Researcher: This site on an ACT domain-containing protein from Bacteroidota sets greasy helix side chains beside charged strands and loops. How does an antibody Fv cover the first without stranding the charges?

Target: MSSEGNRIVSAKWTTHKILSFLTRIRIMGIDKIGMFNEISNLISKELSINMRTINIEVHDGIFEGILDLYVHNTKDLNNLIMNLIKIKGIDSVRRIETIEG

Starting design: VH: EVKLQQSGAELVKPGASVKLSCTASGFSLTFHFMHWVKQRPGQGLEWIGRIFPLVGDVKYDPKFQGKATITVDMYSNIAYLRLTSLTSEDTAVYYCGRNDGIGGLALWGAGTTVTVSS VL: DIELTQSPSSVPVTLGESVSISCRSSTSLLASNGNARFYWFLQRPGQSPQLLIYYTSHRASGVSDRFSGSGSGTDFTLRISRVEAGDFGVYYCLQREEELPTFGSGTKLEIK

Here is the predicted structure of the unmutated complex.
Amino acid sequence: MSSEGNRIVSAKWTTHKILSFLTRIRIMGIDKIGMFNEISNLISKELSINMRTINIEVHDGIFEGILDLYVHNTKDLNNLIMNLIKIKGIDSVRRIETIEG
Amino acid sequence: EVKLQQSGAELVKPGASVKLSCTASGFSLTFHFMHWVKQRPGQGLEWIGRIFPLVGDVKYDPKFQGKATITVDMYSNIAYLRLTSLTSEDTAVYYCGRNDGIGGLALWGAGTTVTVSS
Amino acid sequence: DIELTQSPSSVPVTLGESVSISCRSSTSLLASNGNARFYWFLQRPGQSPQLLIYYTSHRASGVSDRFSGSGSGTDFTLRISRVEAGDFGVYYCLQREEELPTFGSGTKLEIK
């Protein structure tokens, strides 16, 4: 359905075209064993969010991830961010510029 | 330039309330933990609390529960600290700070001095 | 509640000397690959605090390599080599292992 704004989003039902928005999220924190699996399981398995790209780098035990994701509305985005920030080792999760210009 | 600009000094009477502001420039508050820190004259730093503006999640040090209220206006990009029932113990400089990607406080405002005097 | 106790509370130093400041945590802080959520700040007279060290040993952007941090468990140290005039002020440690960060008691670095 339509816009999903949630501010600002709404959606239409029937043989609906699923509306989704490309969102870029930056994650930072202290790396740990299983960090990548924990993040990917949360996004894919628990939240069923479509990933476009995932780029993860670790330097000196410090974790940085850039995730491009398709979300349906701001409620889903906010829920994702809240769940990501709860993962032990993650210190920040921020929405950054949308890839689509 | 990324910066935090805090409101000017306050001289207030005991029992009153005051609302301090911290205006962000060069970035949006929405995705950053914003912190408030107290420093009494000649004393150390005390963490008051912080807010995650996206969802309005606020946490306080227990000794500031009921004394301090942290809010954000995301449209104006201003963080606020409201202090109530002021006493001489509330005389201090109050700093706002932004959580950076490393979970530290790399960006600080210059502080707002609150003086509680009859 | 995690309490951080800094020592010494004040240390006089001659320009060009090296100094170490200690911070002891009441509880062992969790670390991953040597990175505990432990930070150091300098507050110069009349100024807001400046972040020096994050994650125990990493220098913040623009911070001189004369500053180095180390430690684990309950014992953390900030070392300042070749002390300069701009290094005088009060140093604070901070931990944020949980959602309740706490600052250390402070160490004043003053000219001898």

Modeller: The structures and binding changes here are computed from modelled interfaces, not measured. Numbering runs sequentially along each chain, and residues without VH or VL belong to the target. Initially, VH covers helix residues I81, M82 and I85, while VL R37 and VL R96 form salt bridges with D91.

Researcher: The first step is VH I102V in CDR-H3, where isoleucine grazes D91.

Modeller: Predicted affinity increases, making this the working design. Valine brushes both M28 and D91. The shorter side chain may fit the strands more easily.

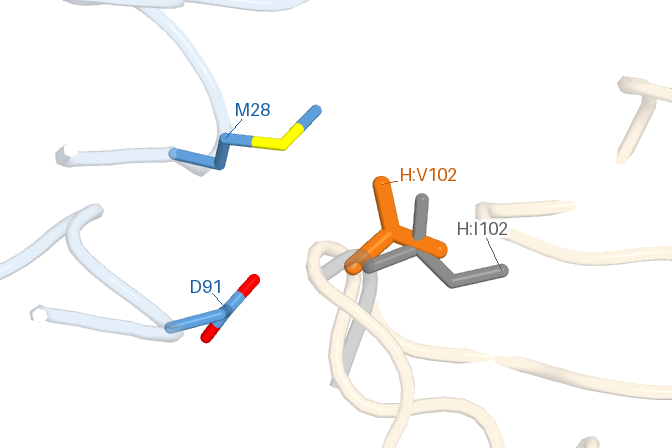
VH I102V near M28 and D91, with the old side chain gray, the new orange and target residues blue. Each close-up shows one of several predicted models, with close polar atoms joined by dashes; the text follows the consensus of the predictions, so the two can differ.

Researcher: What about VH H32F in CDR-H1? Histidine packs against R94 and hydrogen-bonds to it.

Modeller: The score is essentially unchanged, so histidine stays. Phenylalanine keeps the packing without the hydrogen bond, suggesting that bond contributes little.

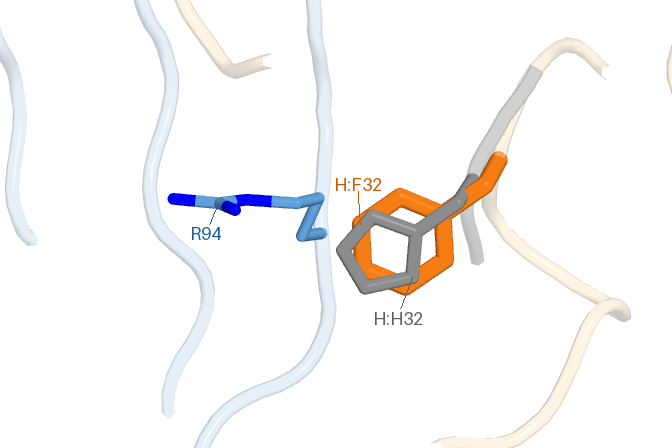
VH H32F beside R94.

Researcher: Take VH F33I with VL Y55L. The phenylalanine rests on I85; the CDR-L2 tyrosine covers G29, I30, I62 and D91, hydrogen-bonding to D91.

Modeller: The pair is predicted to weaken binding greatly and is dropped. No reliable pose emerges. Losing broad rings and a hydroxyl could explain it, but neither edit is isolated.

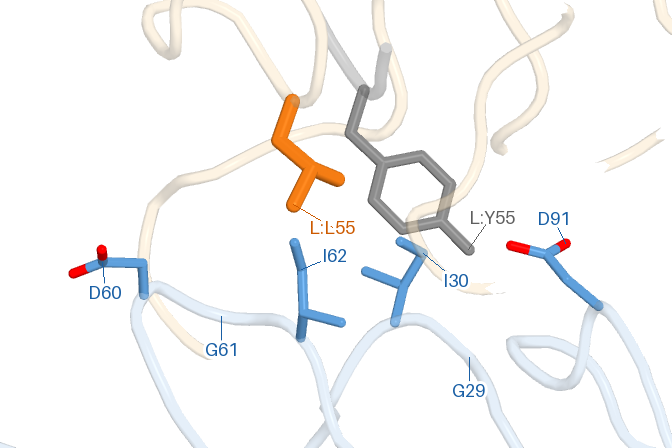
VL Y55L near G29, I30, I62 and D91.

Researcher: And VH F31L with VL N33M? The former lies against I81, R94 and R95, the latter, in CDR-L1, against G61.

Modeller: This is superior by the score and carried forward. Leucine keeps I81 and R94, while methionine reaches D31, K32 and I33. Its flexible, nonpolar chain may suit that loop, though the credit is shared and backbone hydrogen bonds also shift.

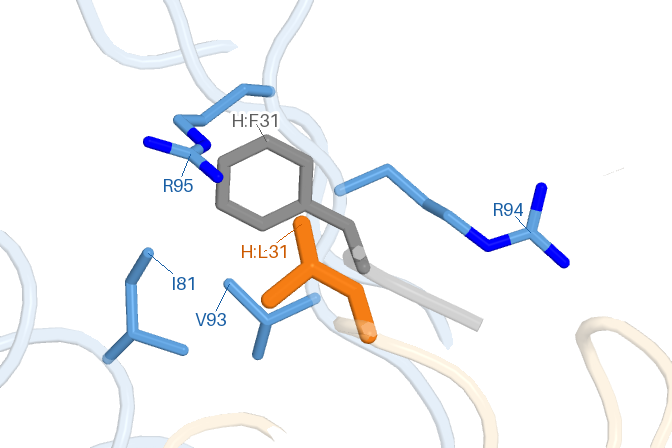
VH F31L near I81, R94 and R95.

Researcher: Next is VH D57T with VL M33F. The CDR-H2 aspartate skims M82, and methionine has those loop contacts.

Modeller: Predicted affinity decreases sharply, so both are discarded. Threonine makes no lasting contact, and phenylalanine sits on G61 instead of the D31 loop. VH R98 also approaches the like-charged R94. Lost packing and repulsion may both contribute.

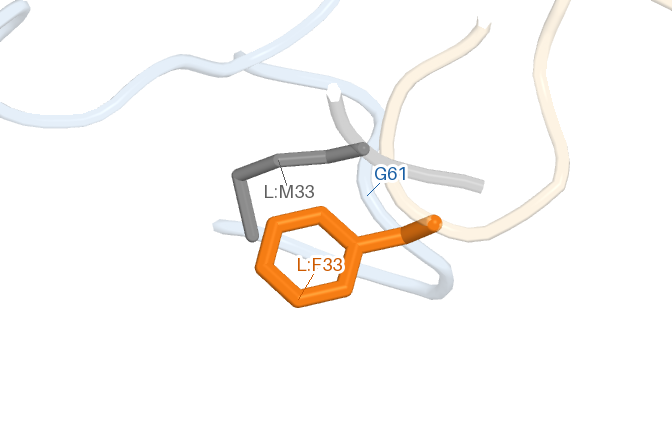
VL M33F near G61.

Researcher: How about VH L31Y/L54V? The first leucine touches I81 and R94; the second, in CDR-H2, touches N78 and I81.

Modeller: The variant is predicted to bind better and becomes the working design. Tyrosine adds R95. Valine only grazes the helix, but neighbouring VH V55 gains N78 and I81. Plausibly, the ring suits the arginines while the smaller residue lets its neighbour settle.

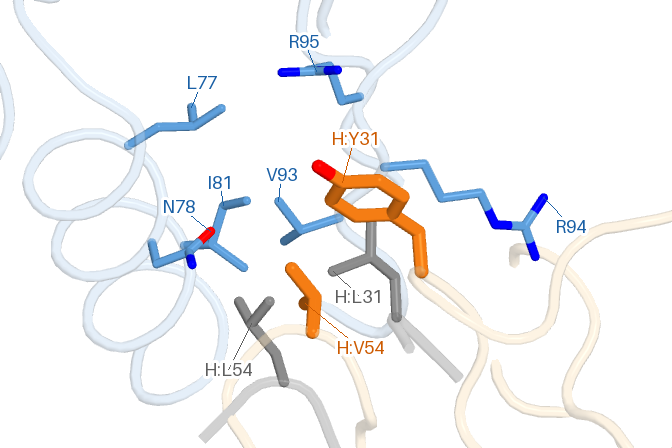
VH L31Y/L54V near N78, I81, R94 and R95.

Researcher: Then VH V55Y, where valine now meets N78, I81 and M82?

Modeller: It is far inferior by the score, and valine stays. The model finds no dependable pose. A large ring probably cannot fit where valine nestles against the helix.

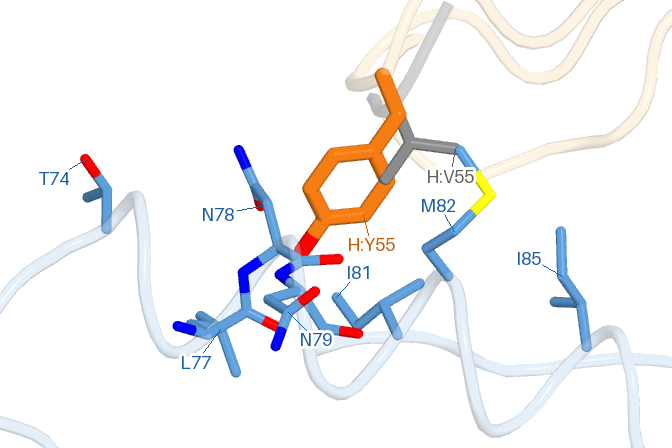
VH V55Y overlaid near N78, I81 and M82.

Researcher: Consider VH H32F with VL H58R. The VH histidine now just brushes R94; the CDR-L2 one hydrogen-bonds to D60's backbone.

Modeller: These are predicted to weaken binding and are left out. Phenylalanine packs against R94. Arginine keeps the backbone bond and adds a D60 salt bridge and I62 packing. However, VH V55 loses I81, VH D57 loses M82 and VL Y54 loses I62, which may outweigh an exposed ion pair.

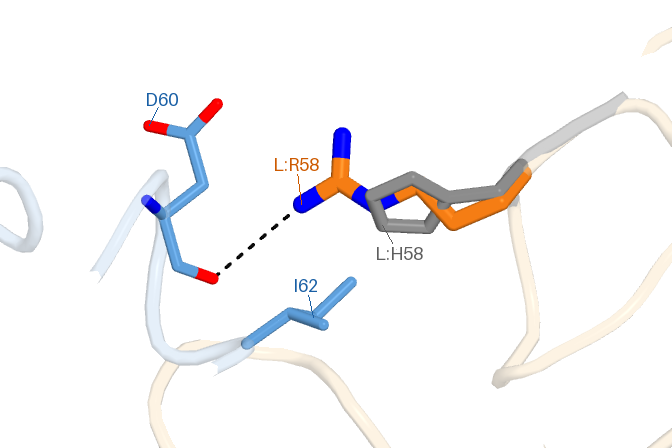
VL H58R beside D60 and I62.

Researcher: What of VH V55W/G103M? Valine sits on N78, I81 and M82, and the CDR-H3 glycine grazes D91.

Modeller: Predicted affinity decreases steeply, so neither is kept. Tryptophan meets M82, I85 and K86, abandoning N78 and I81, while methionine finds no stable partner. That fits limited room at VH 55, though replacing glycine could also hurt.

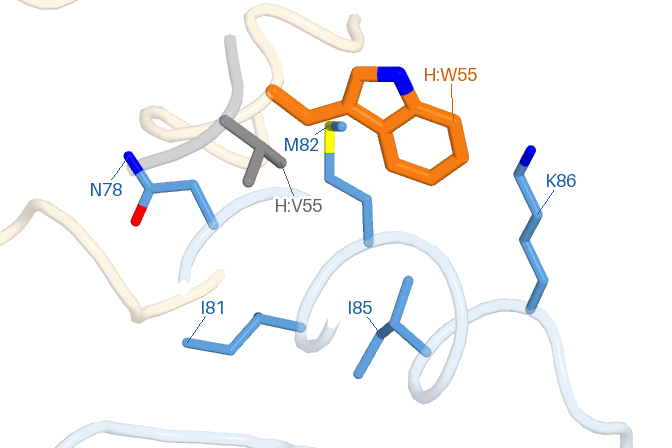
VH V55W near I81, M82, I85 and K86.

Researcher: Now VH Y31R/V54T. Tyrosine spans I81, R94 and R95; valine lightly touches N78 and I81.

Modeller: This is predicted to bind much worse, with no trustworthy pose, and is set aside. Arginine would face two target arginines, and threonine would bring a hydroxyl toward I81. Either mismatch could be responsible.

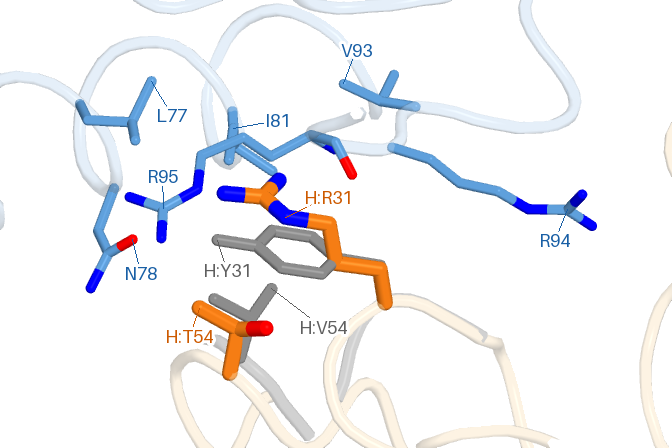
VH Y31R/V54T overlaid near N78, I81, R94 and R95.

Researcher: And VH F52L with VL A36S? The CDR-H2 phenylalanine covers I81 and I85, and the CDR-L1 alanine skims I30.

Modeller: Predicted affinity holds about level, so the working design stands. Leucine retains only I85, and serine still skims I30. New hydrogen bonds, from VH N99 to D91's backbone and VL N35 to D60's, may offset the lost packing.

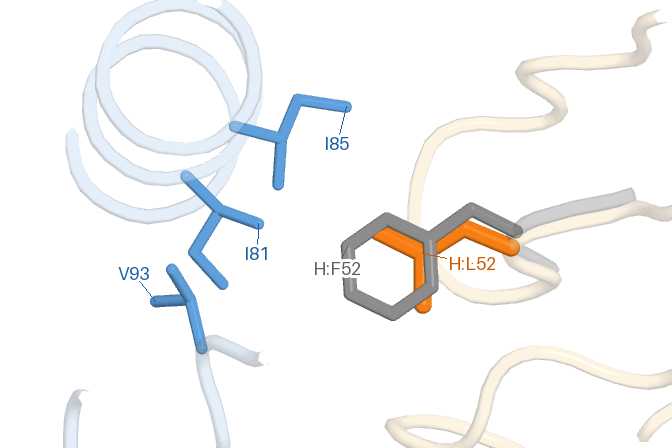
VH F52L near I81, I85 and V93.

Researcher: Take VH N99S with VL Y54D. The CDR-H3 asparagine brushes D91, and the framework tyrosine leans on I62.

Modeller: The pair is greatly inferior by the score and goes no further. No convincing pose forms. Aspartate would put charge against greasy I62, near acidic D60, a plausible cause, although serine may contribute.

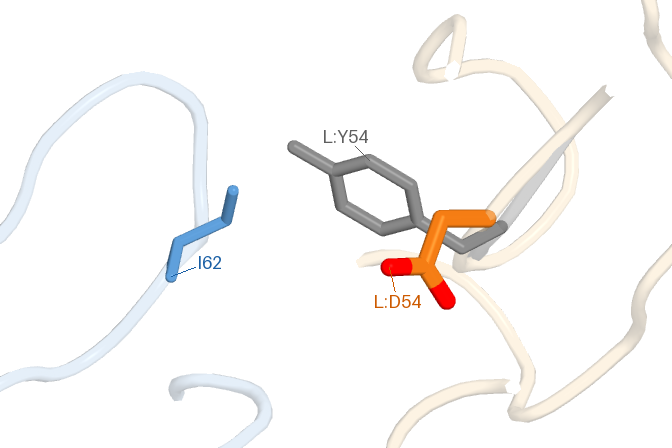
VL Y54D beside I62.

Researcher: What about VH V55T/D100N? Valine touches N78, I81 and M82; the CDR-H3 aspartate grazes S92.

Modeller: Predicted affinity decreases, and both are dropped. Asparagine makes a backbone hydrogen bond to R94, but threonine holds only M82. Since threonine is about valine's size, VH 55 may need nonpolar character as well as compactness, though the pairing leaves that uncertain.

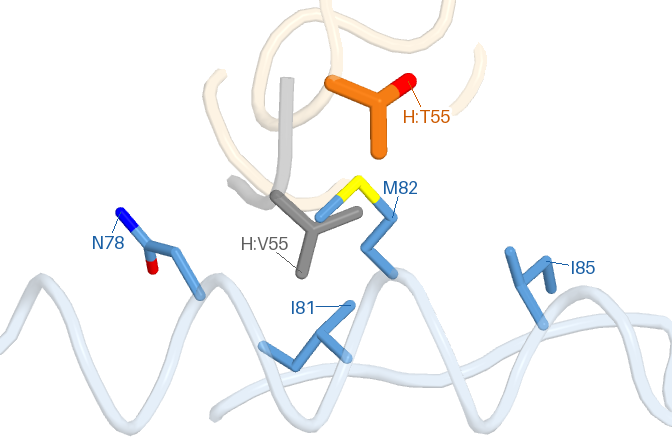
VH V55T near N78, I81 and M82.

Researcher: And VL Y39F in CDR-L1, where tyrosine only just reaches D91?

Modeller: It is predicted to bind worse, so tyrosine remains. Phenylalanine has no persistent target contact. Only the hydroxyl is removed, so it may support the polar surroundings of D91.

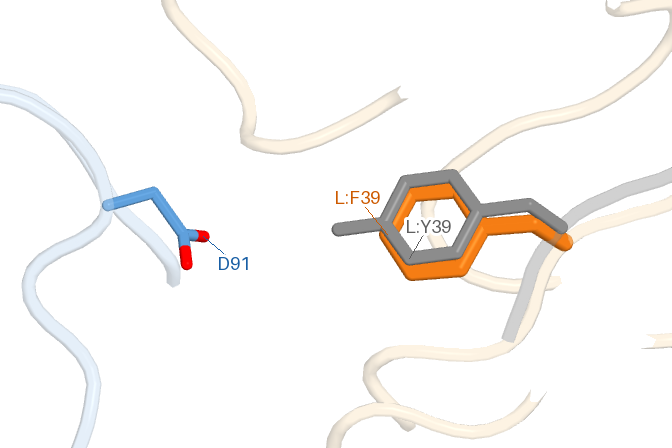
VL Y39F near D91.

Researcher: How about VH G104L? This CDR-H3 glycine has no regular contact with the target.

Modeller: The edit is predicted to strengthen binding and joins the working design. Leucine makes no regular contact either, but VH V102 now packs against M28 and G29. The effect seems indirect, perhaps through shaping or stiffening the loop.

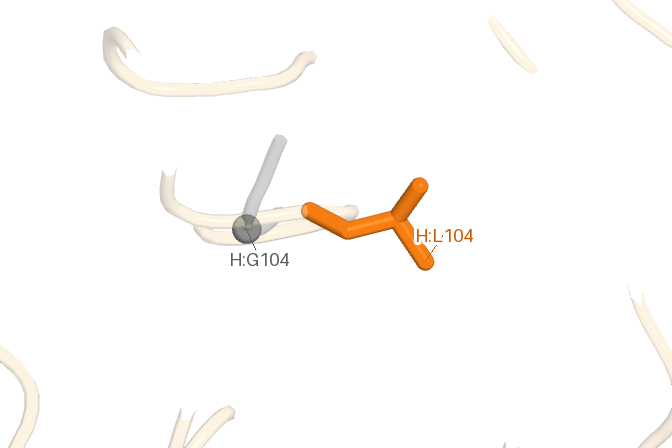
VH G104L, with no target residue close enough to draw.

Researcher: Then VH V102G with VL S32A? Valine covers M28 and G29, and the CDR-L1 serine touches K32.

Modeller: This is inferior by the score and is not kept. Glycine loses the strand contacts, alanine merely grazes D31, and VL Y55 loses its hydrogen bond to I30's backbone. Trimming both side chains probably leaves too little contact.

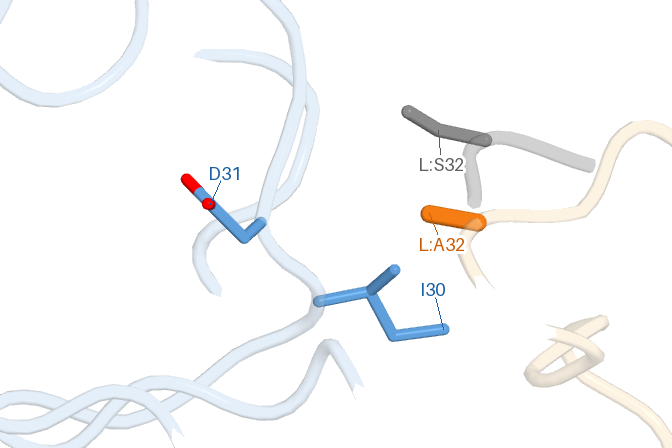
VL S32A near I30 and D31.

Researcher: Which design is best overall?

Modeller: The one carrying VH F31Y/L54V/I102V/G104L and VL N33M. It is predicted to bind far better than the start, with a confidently modelled interface.

Final design: VH: EVKLQQSGAELVKPGASVKLSCTASGFSLTYHFMHWVKQRPGQGLEWIGRIFPVVGDVKYDPKFQGKATITVDMYSNIAYLRLTSLTSEDTAVYYCGRNDGVGLLALWGAGTTVTVSS VL: DIELTQSPSSVPVTLGESVSISCRSSTSLLASMGNARFYWFLQRPGQSPQLLIYYTSHRASGVSDRFSGSGSGTDFTLRISRVEAGDFGVYYCLQREEELPTFGSGTKLEIK

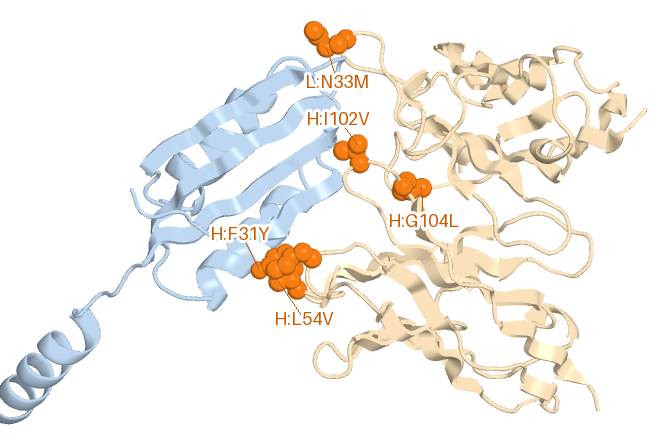
The final complex, with the target pale blue, the binder pale orange and side chains differing from the start as orange spheres.

Researcher: So what does this target want from a binder?

Modeller: The predictions favor nonpolar cover for I81, M82 and I85, supplied by VH F33, VH F52 and a compact VH V55. They favor tyrosine at VH 31 against R94 and R95, valine at VH 102 on M28 and G29, and leucine nearby at VH 104. Flexible VL M33 suits the D31 loop, while VL Y54 and VL Y55 cover I62.

Around D91, the favored design keeps VL R37, VL R96 and the hydroxyls of VL Y39 and VL Y55. VL H58 bonds to D60's backbone, and VL E98 pairs with K88.

The predictions argue against bulky rings at VH 55 and removing the VL Y39 hydroxyl. Less certainly, since those edits come paired, they disfavor polarity at VH 55, positive charge facing R94 and R95, an acid against I62, and gaining a salt bridge at the expense of nonpolar packing.